The target was a bacterial aspartate kinase: MRCSPALTLHVLAERLAVCRLPGWRPLPDWVDLTDRLVSVTRCGDELSIVCAETRVPVAAAEDSALEVVPGWRALRVVGPLDFALIGILADLASRLAAAEVSLFALSTFDTDLILVREGDLGRAVAALEHAHTVLHAGV

The starting binder was an antibody Fv, with its heavy chain (HC) and light chain (LC) each numbered sequentially: VH: QVQLVESGGGVVQPGRSLRLSCAASGFTFSSYGMHWVRQAPGKGLEWVAVIMPKNDWKRYADSVRGRFTISRDNSKNTLFLQVTSLRAEDTAVYYCAKGGIGNGVYIAYWGQGTPVTVSS VL: DIQMTQSPSTLSASVGDRVTITCRASQSVRNALAWYQQKPGKAPKLLIYKASNLQSGVPSRFSGSGSGTEFTLTISSLQPDDFATYYCQQVWYSFTFGQGTKVDIK

Co-folded model of the target and the binder:
């Protein structure tokens, strides 16, 4: 018997960007680590950045090494989640895959965040609501 | 020989919508950021929106966010602005503008403008 | 949005005067600043880009300086053709214009 807990997810209001630089590049000074949601991962040849879309300067379009994919929305799992829990991300990813929604996943100490393209948000929410509670930020 | 020609302006009642168009020629349309800038009668310039070439990335001024939508059709070299929930303060001449001087973000080419008047 | 504040809002000057217009950004925009000239009934004309670079065809009496949050447009010797309204614009985060500075005769 498969036991995945019923979750509550919050749809965050902020539009996000997923950005890439070569892994040897320093963190750009326009990334503000005091923001409510920011993620920076350096992994091998890659520096990966998730931040508010409005933080990315339009002038950064002139940096040929910077890649920006704007227009993401986050669904945050209400935490804290016990580290012993199994299959949380697998359940969410499987449901989104069945709905043909691409995702970008982030994990934190307390919880998981699932990022989807803004145009996919409706399908994503519908797919997750079969098993989970999805609440939108603001009414 | 850059040429930008706006159309679709007019007199409309508050709360209604318009779709502004800009026909572009004389450059590779898909390679440049395209802007809408407005100017109310007797007032200063107000930047409204941009659509950038990479991934059609869009930015809006706070005054229009949620009400205006910028888009483009690269196959027809046409820029659009869908303006909804119009208010009296949206009364202005709306300019189509092209980036592409220096590092690609500076506006150097402007259309003639299309007037929009919001009145009851 | 970043706030761009110009000073003064209006100024009166005579031909031959040195004119200085200041633009202040609410946060650093690096050197990503433009200056425009606009005459009544006409579209704006780009004067300066990247804070200090003179656009092709603009007379050398125009110059720009500054970086970060403080910028200055200077006209070294005002000419009759220079009576107009001047705008700064930041292009670092978005494309916000200042409110404008009108340069009037006398």
């Amino acid at each position: 018997m498969r036991c995945s807990p019923a979750l509550t997810l919050h749809v965050l209001a902020e539009r996000l960007a997923v950005c890439r630089l070569p892994g040897w590049r320093p963190l750009p000074d326009w990334v503000d680590l005091t923001d409510r949601l920011v993620s920076v991962t350096r992994c091998g040849d890659e520096l990966s950045i998730v931040c508010a879309e409005t933080r990315v300067p339009v002038a950064a379009a002139e940096d040929s090494a910077l890649e920006v994919v704007p227009g993401w929305r986050a669904l945050r799992v209400v935490g804290p989640l016990d580290f012993a829990l199994i299959g949380i991300l697998a359940d969410l990813a499987s449901r989104l895959a069945a709905a043909e929604v691409s995702l970008f996943a982030l994990s934190t100490f307390d919880t998981d965040l699932i990022l989807v393209r803004e145009g996919d948000l409706g399908r994503a929410v519908a797919a997750l609501e079969h098993a989970h509670t999805v609440l939108h930020a603001g009414v | 020989q850059v040429q930008l020609v706006e159309s679709g302006g007019g007199v409309v009642q508050p709360g209604r919508s318009l779709r502004l168009s800009c026909a572009a020629s004389g450059f590779t349309f898909s390679s440049y950021g395209m802007h809408w800038v407005r100017q109310a009668p007797g007032k200063g310039l107000e930047w409204v929106a941009v659509i950038m070439p990479k991934n059609d990335w869009k930015r809006y001024a706070d005054s229009v966010r949620g009400r205006f939508t910028i888009s483009r059709d690269n196959s027809k070299n046409t820029l659009f602005l869908q303006v909804t929930s119009l208010r009296a303060e949206d009364t202005a001449v709306y300019y189509c503008a092209k980036g592409g001087i220096g590092n690609g973000v500076y506006i150097a080419y402007w259309g003639q403008g299309t007037p929009v008047t919001v009145s009851s | 949005d970043i706030q761009m504040t110009q000073s003064p809002s209006t100024l009166s000057a005579s031909v031959g005067d040195r004119v200085t217009i200041t633009c202040r950004a609410s946060q650093s925009v690096r050197n990503a600043l433009a200056w425009y000239q606009q005459k009544p009934g006409k579209a704006p004309k780009l004067l300066i880009y990247k804070a200090s670079n003179l656009q092709s065809g603009v007379p050398s009496r125009f110059s720009g300086s500054g970086s970060g949050t403080e910028f200055t447009l200077t006209i070294s010797s005002l000419q009759p053709d220079d009576f107009a309204t001047y705008y700064c614009q930041q292009v670092w985060y978005s494309f916000t214009f200042g409110q404008g500075t009108k340069v009037d005769i006398k």

All complexes described here were modeled, and the binding outcomes were predicted from them rather than measured.

The first step, LC Y93->S/S94->P in CDR-L3, was predicted to weaken binding greatly. LC Y93 had lightly touched target P57 and V58, and LC S94 had grazed target V58. The variant could not be placed reliably on the target, so its contacts were unknown. Losing the large side chain may have mattered, as may the constraint that proline puts on a loop's backbone, but the two effects could not be separated. The starting design remained the current lead.

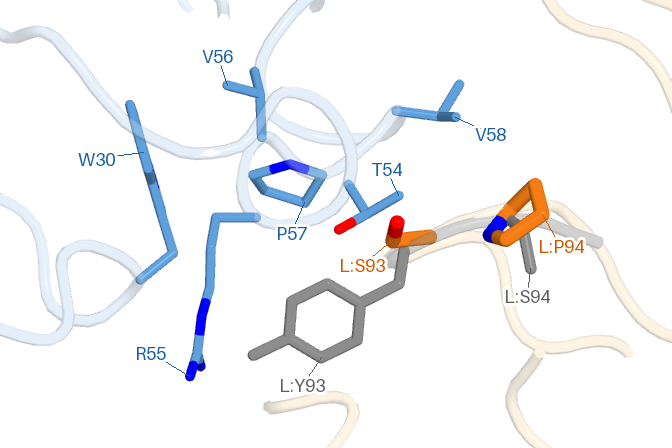
LC Y93->S/S94->P is shown near target P57 and V58, with old side chains in gray, new ones in orange and target residues in blue. These views use one predicted model apiece and draw its polar contacts as dashes; the text follows the consensus of the predictions, so the two can differ.

With HC W57->K in CDR-H2, predicted affinity was far lower. The tryptophan had rested against target V56, V68 and P70, and the lysine variant gave no dependable model of the complex. A flexible, charged side chain was probably a poor substitute for a broad aromatic ring on this nonpolar patch. The tryptophan was retained.

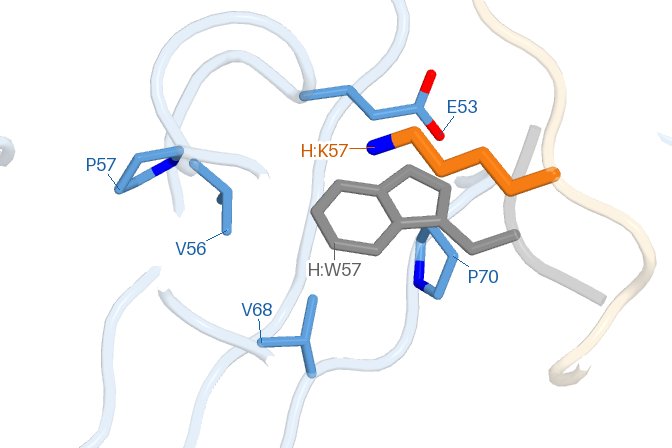
HC W57->K is shown with target residues including V56, V68 and P70.

The next step, HC G104->S/LC Y93->M, made the antibody much more likely to bind, by the model. In CDR-H3, the glycine had made no stable contact, whereas the serine brushed target E62, and neighboring HC V105 gained a backbone hydrogen bond to that glutamate. In CDR-L3, the tyrosine's glancing contacts with target P57 and V58 gave way to methionine packing against target R55 and P57. The flexible, nonpolar methionine may have fitted this surface better, while serine may have steadied the heavy-chain loop. Neither replacement was tested alone, and both were carried into the current lead.

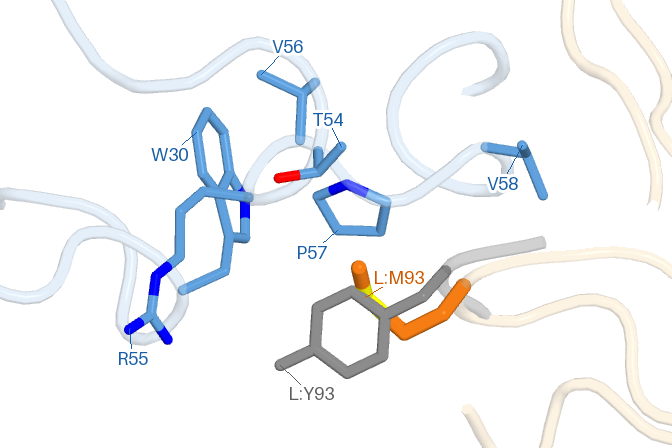
LC Y93->M is shown beside target W30 and the stretch from T54 to V58.

Predicted affinity fell with LC M93->Q. Where methionine had packed against target R55 and P57, glutamine only skimmed the target from T54 to V58. The two side chains are similar in length, which suggested that the polar amide suited this surface less well than the thioether. A hydrogen bond gained between HC R59 and the backbone of target E53 did not compensate, and methionine stayed.

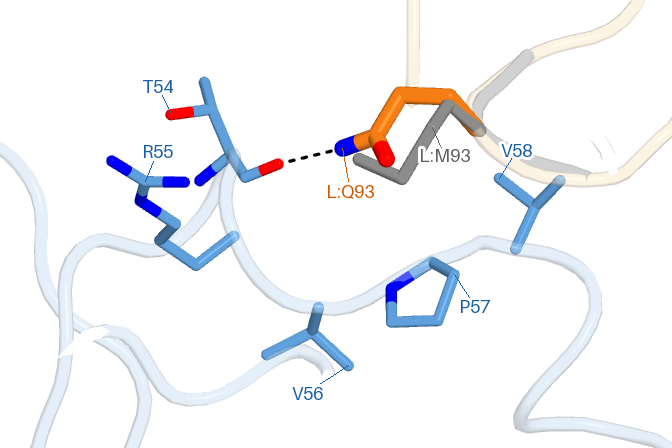
LC M93->Q is shown along target residues T54 to V58.

The replacement LC R30->Y in CDR-L1 left predicted affinity about the same. The arginine's salt bridge with target D29 was exchanged for a faint tyrosine contact with the same residue. The charge pair therefore seemed to contribute little, as is common when water competes for both partners. The current lead kept its arginine.

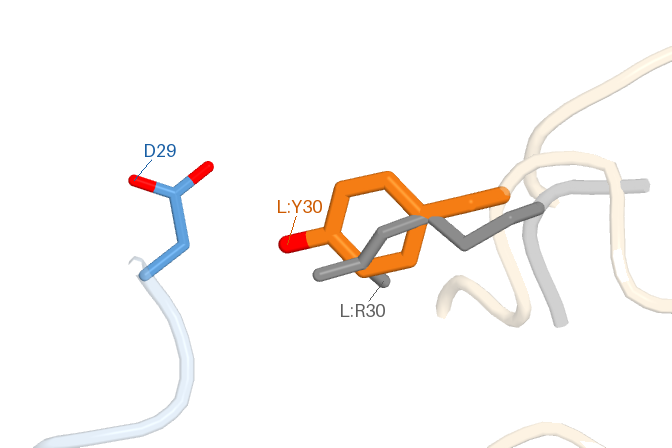
LC R30->Y is shown next to target D29.

In CDR-L3, LC S94->F was predicted to weaken binding. Despite its size, phenylalanine made only the marginal contact with target V58 that serine had made, while HC R59 again gained its hydrogen bond to the backbone of target E53. These contacts did not explain the decline, although the ring may have been awkward for the loop to accommodate. The replacement was dropped.

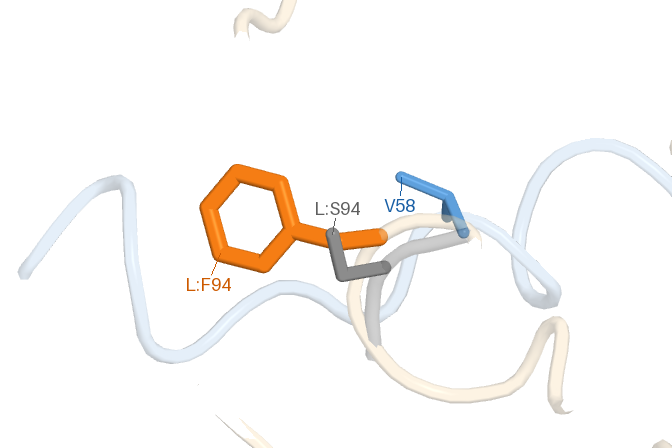
LC S94->F is shown with target V58.

After LC V91->L in the same loop, the model rated the antibody less likely to bind. Valine had grazed target V58 and A59, whereas leucine formed a backbone-to-backbone hydrogen bond with target A59. The bond from HC R59 to the backbone of target E53 also appeared. Added hydrogen bonds thus did not guarantee a better design, and whatever the longer side chain cost was not evident in the contacts. Valine remained in the current lead.

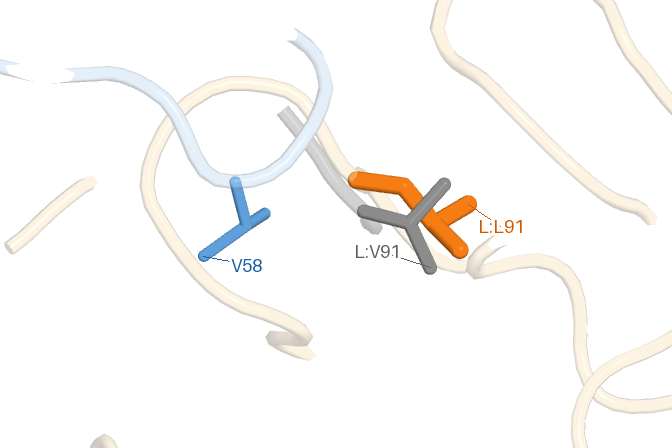
LC V91->L is shown near target V58.

The step LC A32->F in CDR-L1 was predicted to strengthen binding. Alanine had made no lasting contact with the target, but phenylalanine lay against target A59, and elsewhere HC N55 gained packing with target P70. The ring probably spanned a gap that a methyl group could not, burying more nonpolar surface. This variant became the current lead.

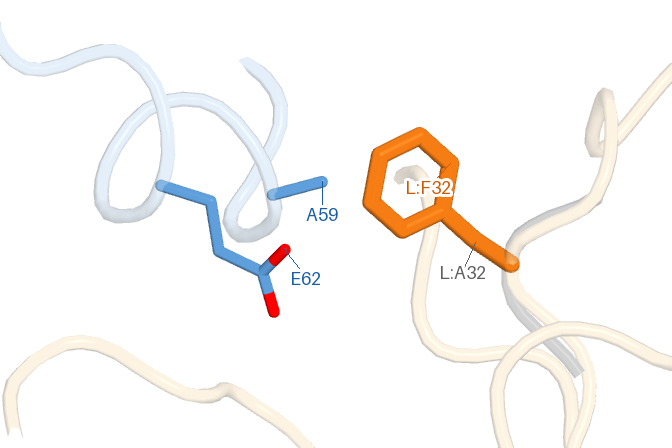
LC A32->F is shown with target A59 and E62.

Predicted binding was essentially unchanged by HC S31->D in CDR-H1. Neither serine nor aspartate engaged the target consistently, so the new charge apparently lay outside the interface. The contact between HC N55 and target P70 disappeared with no evident penalty. The replacement was not carried forward.

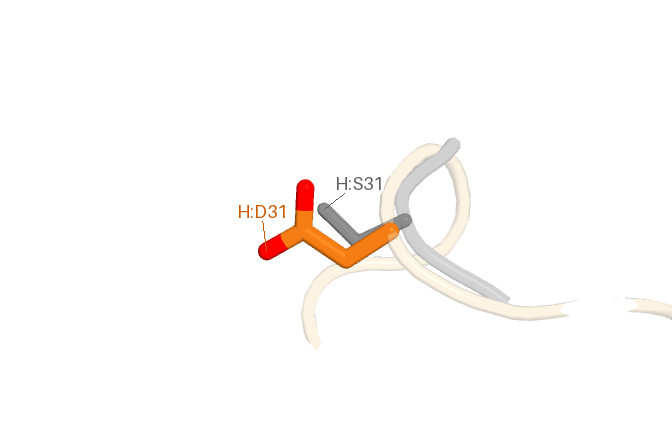
HC S31->D is shown with no target residue near enough to be drawn.

The pair LC M93->I/S94->A lowered predicted affinity sharply. Isoleucine preserved the packing with target P57 but not with target R55, and alanine, like serine, just reached target V58. On the other chain, HC V105 lost its backbone hydrogen bond to target E62, and HC N55 lost its packing with target P70. Isoleucine is nonpolar but shorter than methionine and branched near the backbone, so it may have altered how the antibody sat on the target. The alanine could also have contributed, and neither replacement was kept.

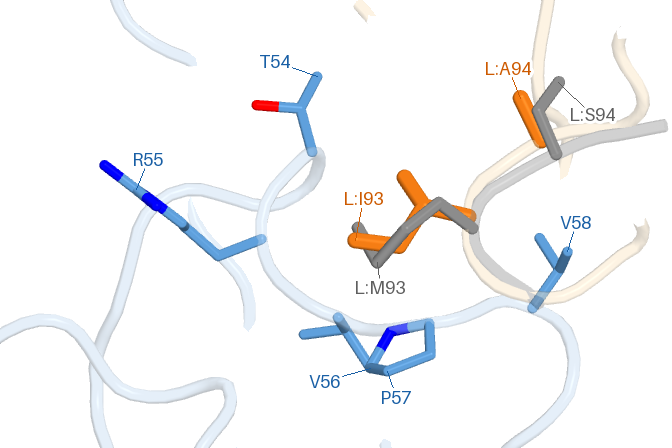
LC M93->I/S94->A is shown beside target residues T54 to V58.

By the model, HC V105->N/LC M93->W made binding less likely. HC V105 had both packed against target E62 and formed a backbone hydrogen bond with it, whereas asparagine held no stable contact. At LC position 93, tryptophan kept the packing with target P57, traded target R55 for target W30, and made a backbone-to-backbone hydrogen bond with target V58. The loss in CDR-H3 may have outweighed these new contacts, though the tryptophan itself could have been unfavorable. The current lead was unchanged.

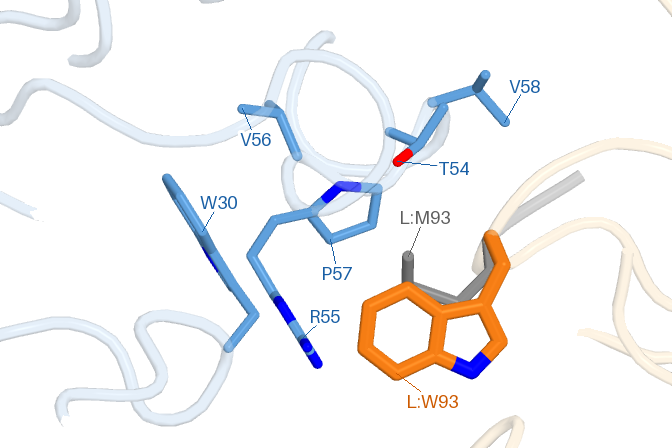
LC M93->W is shown with target residues including W30, P57 and V58.

Predicted affinity rose with HC M52->F in CDR-H2. Methionine had only brushed target A61, but phenylalanine packed against both target V58 and A61. Nearby, HC W57 gained contacts with the same pair, and HC N55 shifted its packing from target P70 to V69, while a salt bridge between HC K54 and target E67 was lost. A tighter aromatic cluster around small nonpolar side chains was apparently worth more than that charge pair. The phenylalanine joined the current lead.

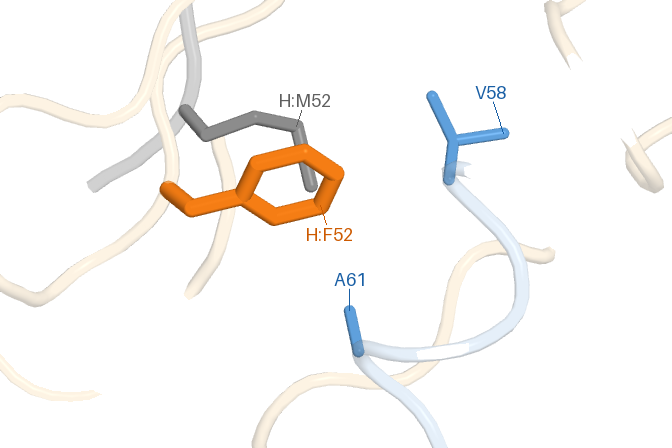
HC M52->F is shown with target V58 and A61.

In CDR-H3, HC V105->I made no appreciable difference to predicted binding. Isoleucine still packed against target E62 and also reached target A59, but it lacked valine's backbone hydrogen bond to the glutamate. The salt bridge from HC K54 to target E67 returned. Gains and losses may have roughly canceled, and valine was retained.

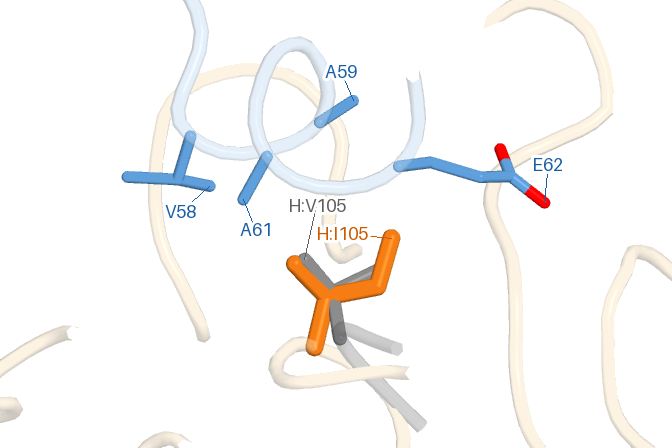
HC V105->I is shown among target V58, A59, A61 and E62.

With HC N103->Q in the same loop, the antibody was about as likely to bind as before, by the model. Both amides made only slight contact with target E62, so the extra methylene group seemed to offer nothing. HC W57 lost its packing with target V58 at no clear cost. The current lead kept asparagine.

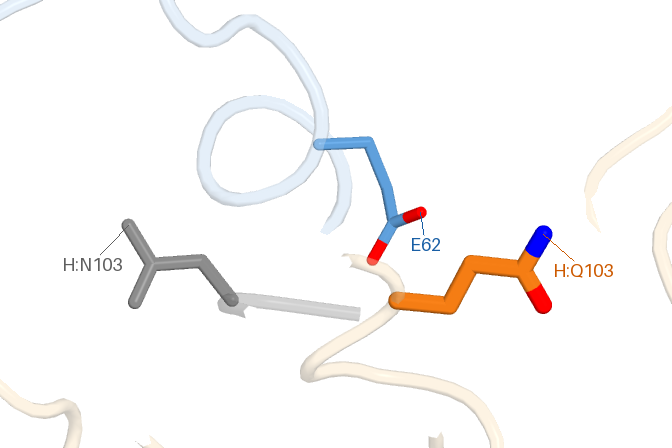
HC N103->Q is shown near target E62, with the old binder superimposed on the new pose.

The step LC S94->K/F95->R in CDR-L3 was predicted to weaken binding severely. LC F95 had lain against target V58, with LC S94 at the fringe of that contact, and the variant had no trustworthy placement on the target. Removing an aromatic ring and setting two positive charges beside a valine probably disrupted the nonpolar center of the interface, though each replacement's share was unknown. Both were discarded.

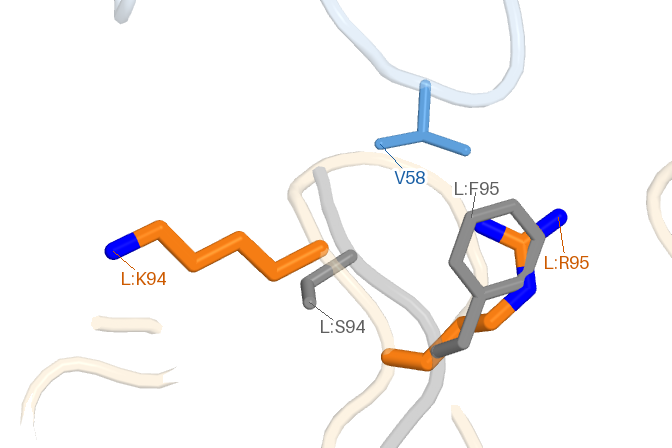
LC S94->K/F95->R is shown with target V58.

The best design overall carried HC M52->F/G104->S and LC A32->F/Y93->M. Its complex was modeled with confidence, and its predicted affinity was far higher than that of the starting antibody. Its sequence was: VH: QVQLVESGGGVVQPGRSLRLSCAASGFTFSSYGMHWVRQAPGKGLEWVAVIFPKNDWKRYADSVRGRFTISRDNSKNTLFLQVTSLRAEDTAVYYCAKGGIGNSVYIAYWGQGTPVTVSS VL: DIQMTQSPSTLSASVGDRVTITCRASQSVRNFLAWYQQKPGKAPKLLIYKASNLQSGVPSRFSGSGSGTEFTLTISSLQPDDFATYYCQQVWMSFTFGQGTKVDIK

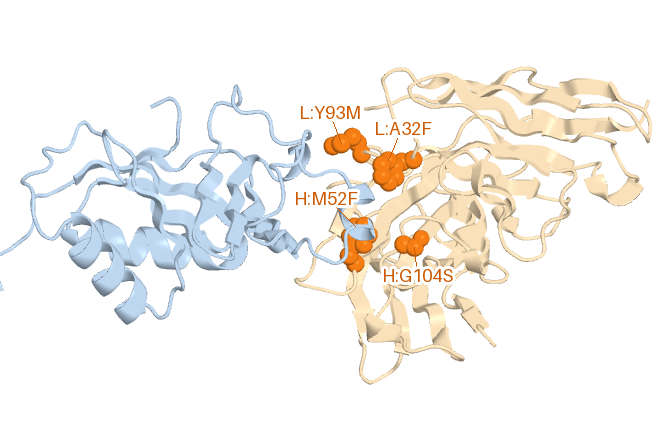
The whole final complex is shown with the target in pale blue, the binder in pale orange and the side chains that differ from the start as orange spheres.

For this target, the predictions favored aromatic and other nonpolar side chains around target V56 to A61 and V68 to P70. HC W57 spanned both stretches, HC F52 covered target V58 and A61, LC F95 met target V58, and LC F32 met target A59. LC W92, which was never varied, lay against target W30, P57 and A59. At LC position 93, beside target P57, flexible and unbranched methionine gave the best designs, although only its comparison with glutamine was made in isolation.

The favored design also held hydrogen bonds to the target's backbone, from HC N55 to target V68, HC R59 to target E53 and V56, and LC W92 to target V58 and A59. At HC position 105, either valine or isoleucine served beside target E62, and serine remained the preferred residue at LC position 94. The salt bridges to target D29 and E67 appeared dispensable. The predictions argued against positive charge in place of HC W57 or the LC S94 and F95 pair, a polar amide at LC position 93, and added bulk that brought no new packing, as at LC positions 91 and 94.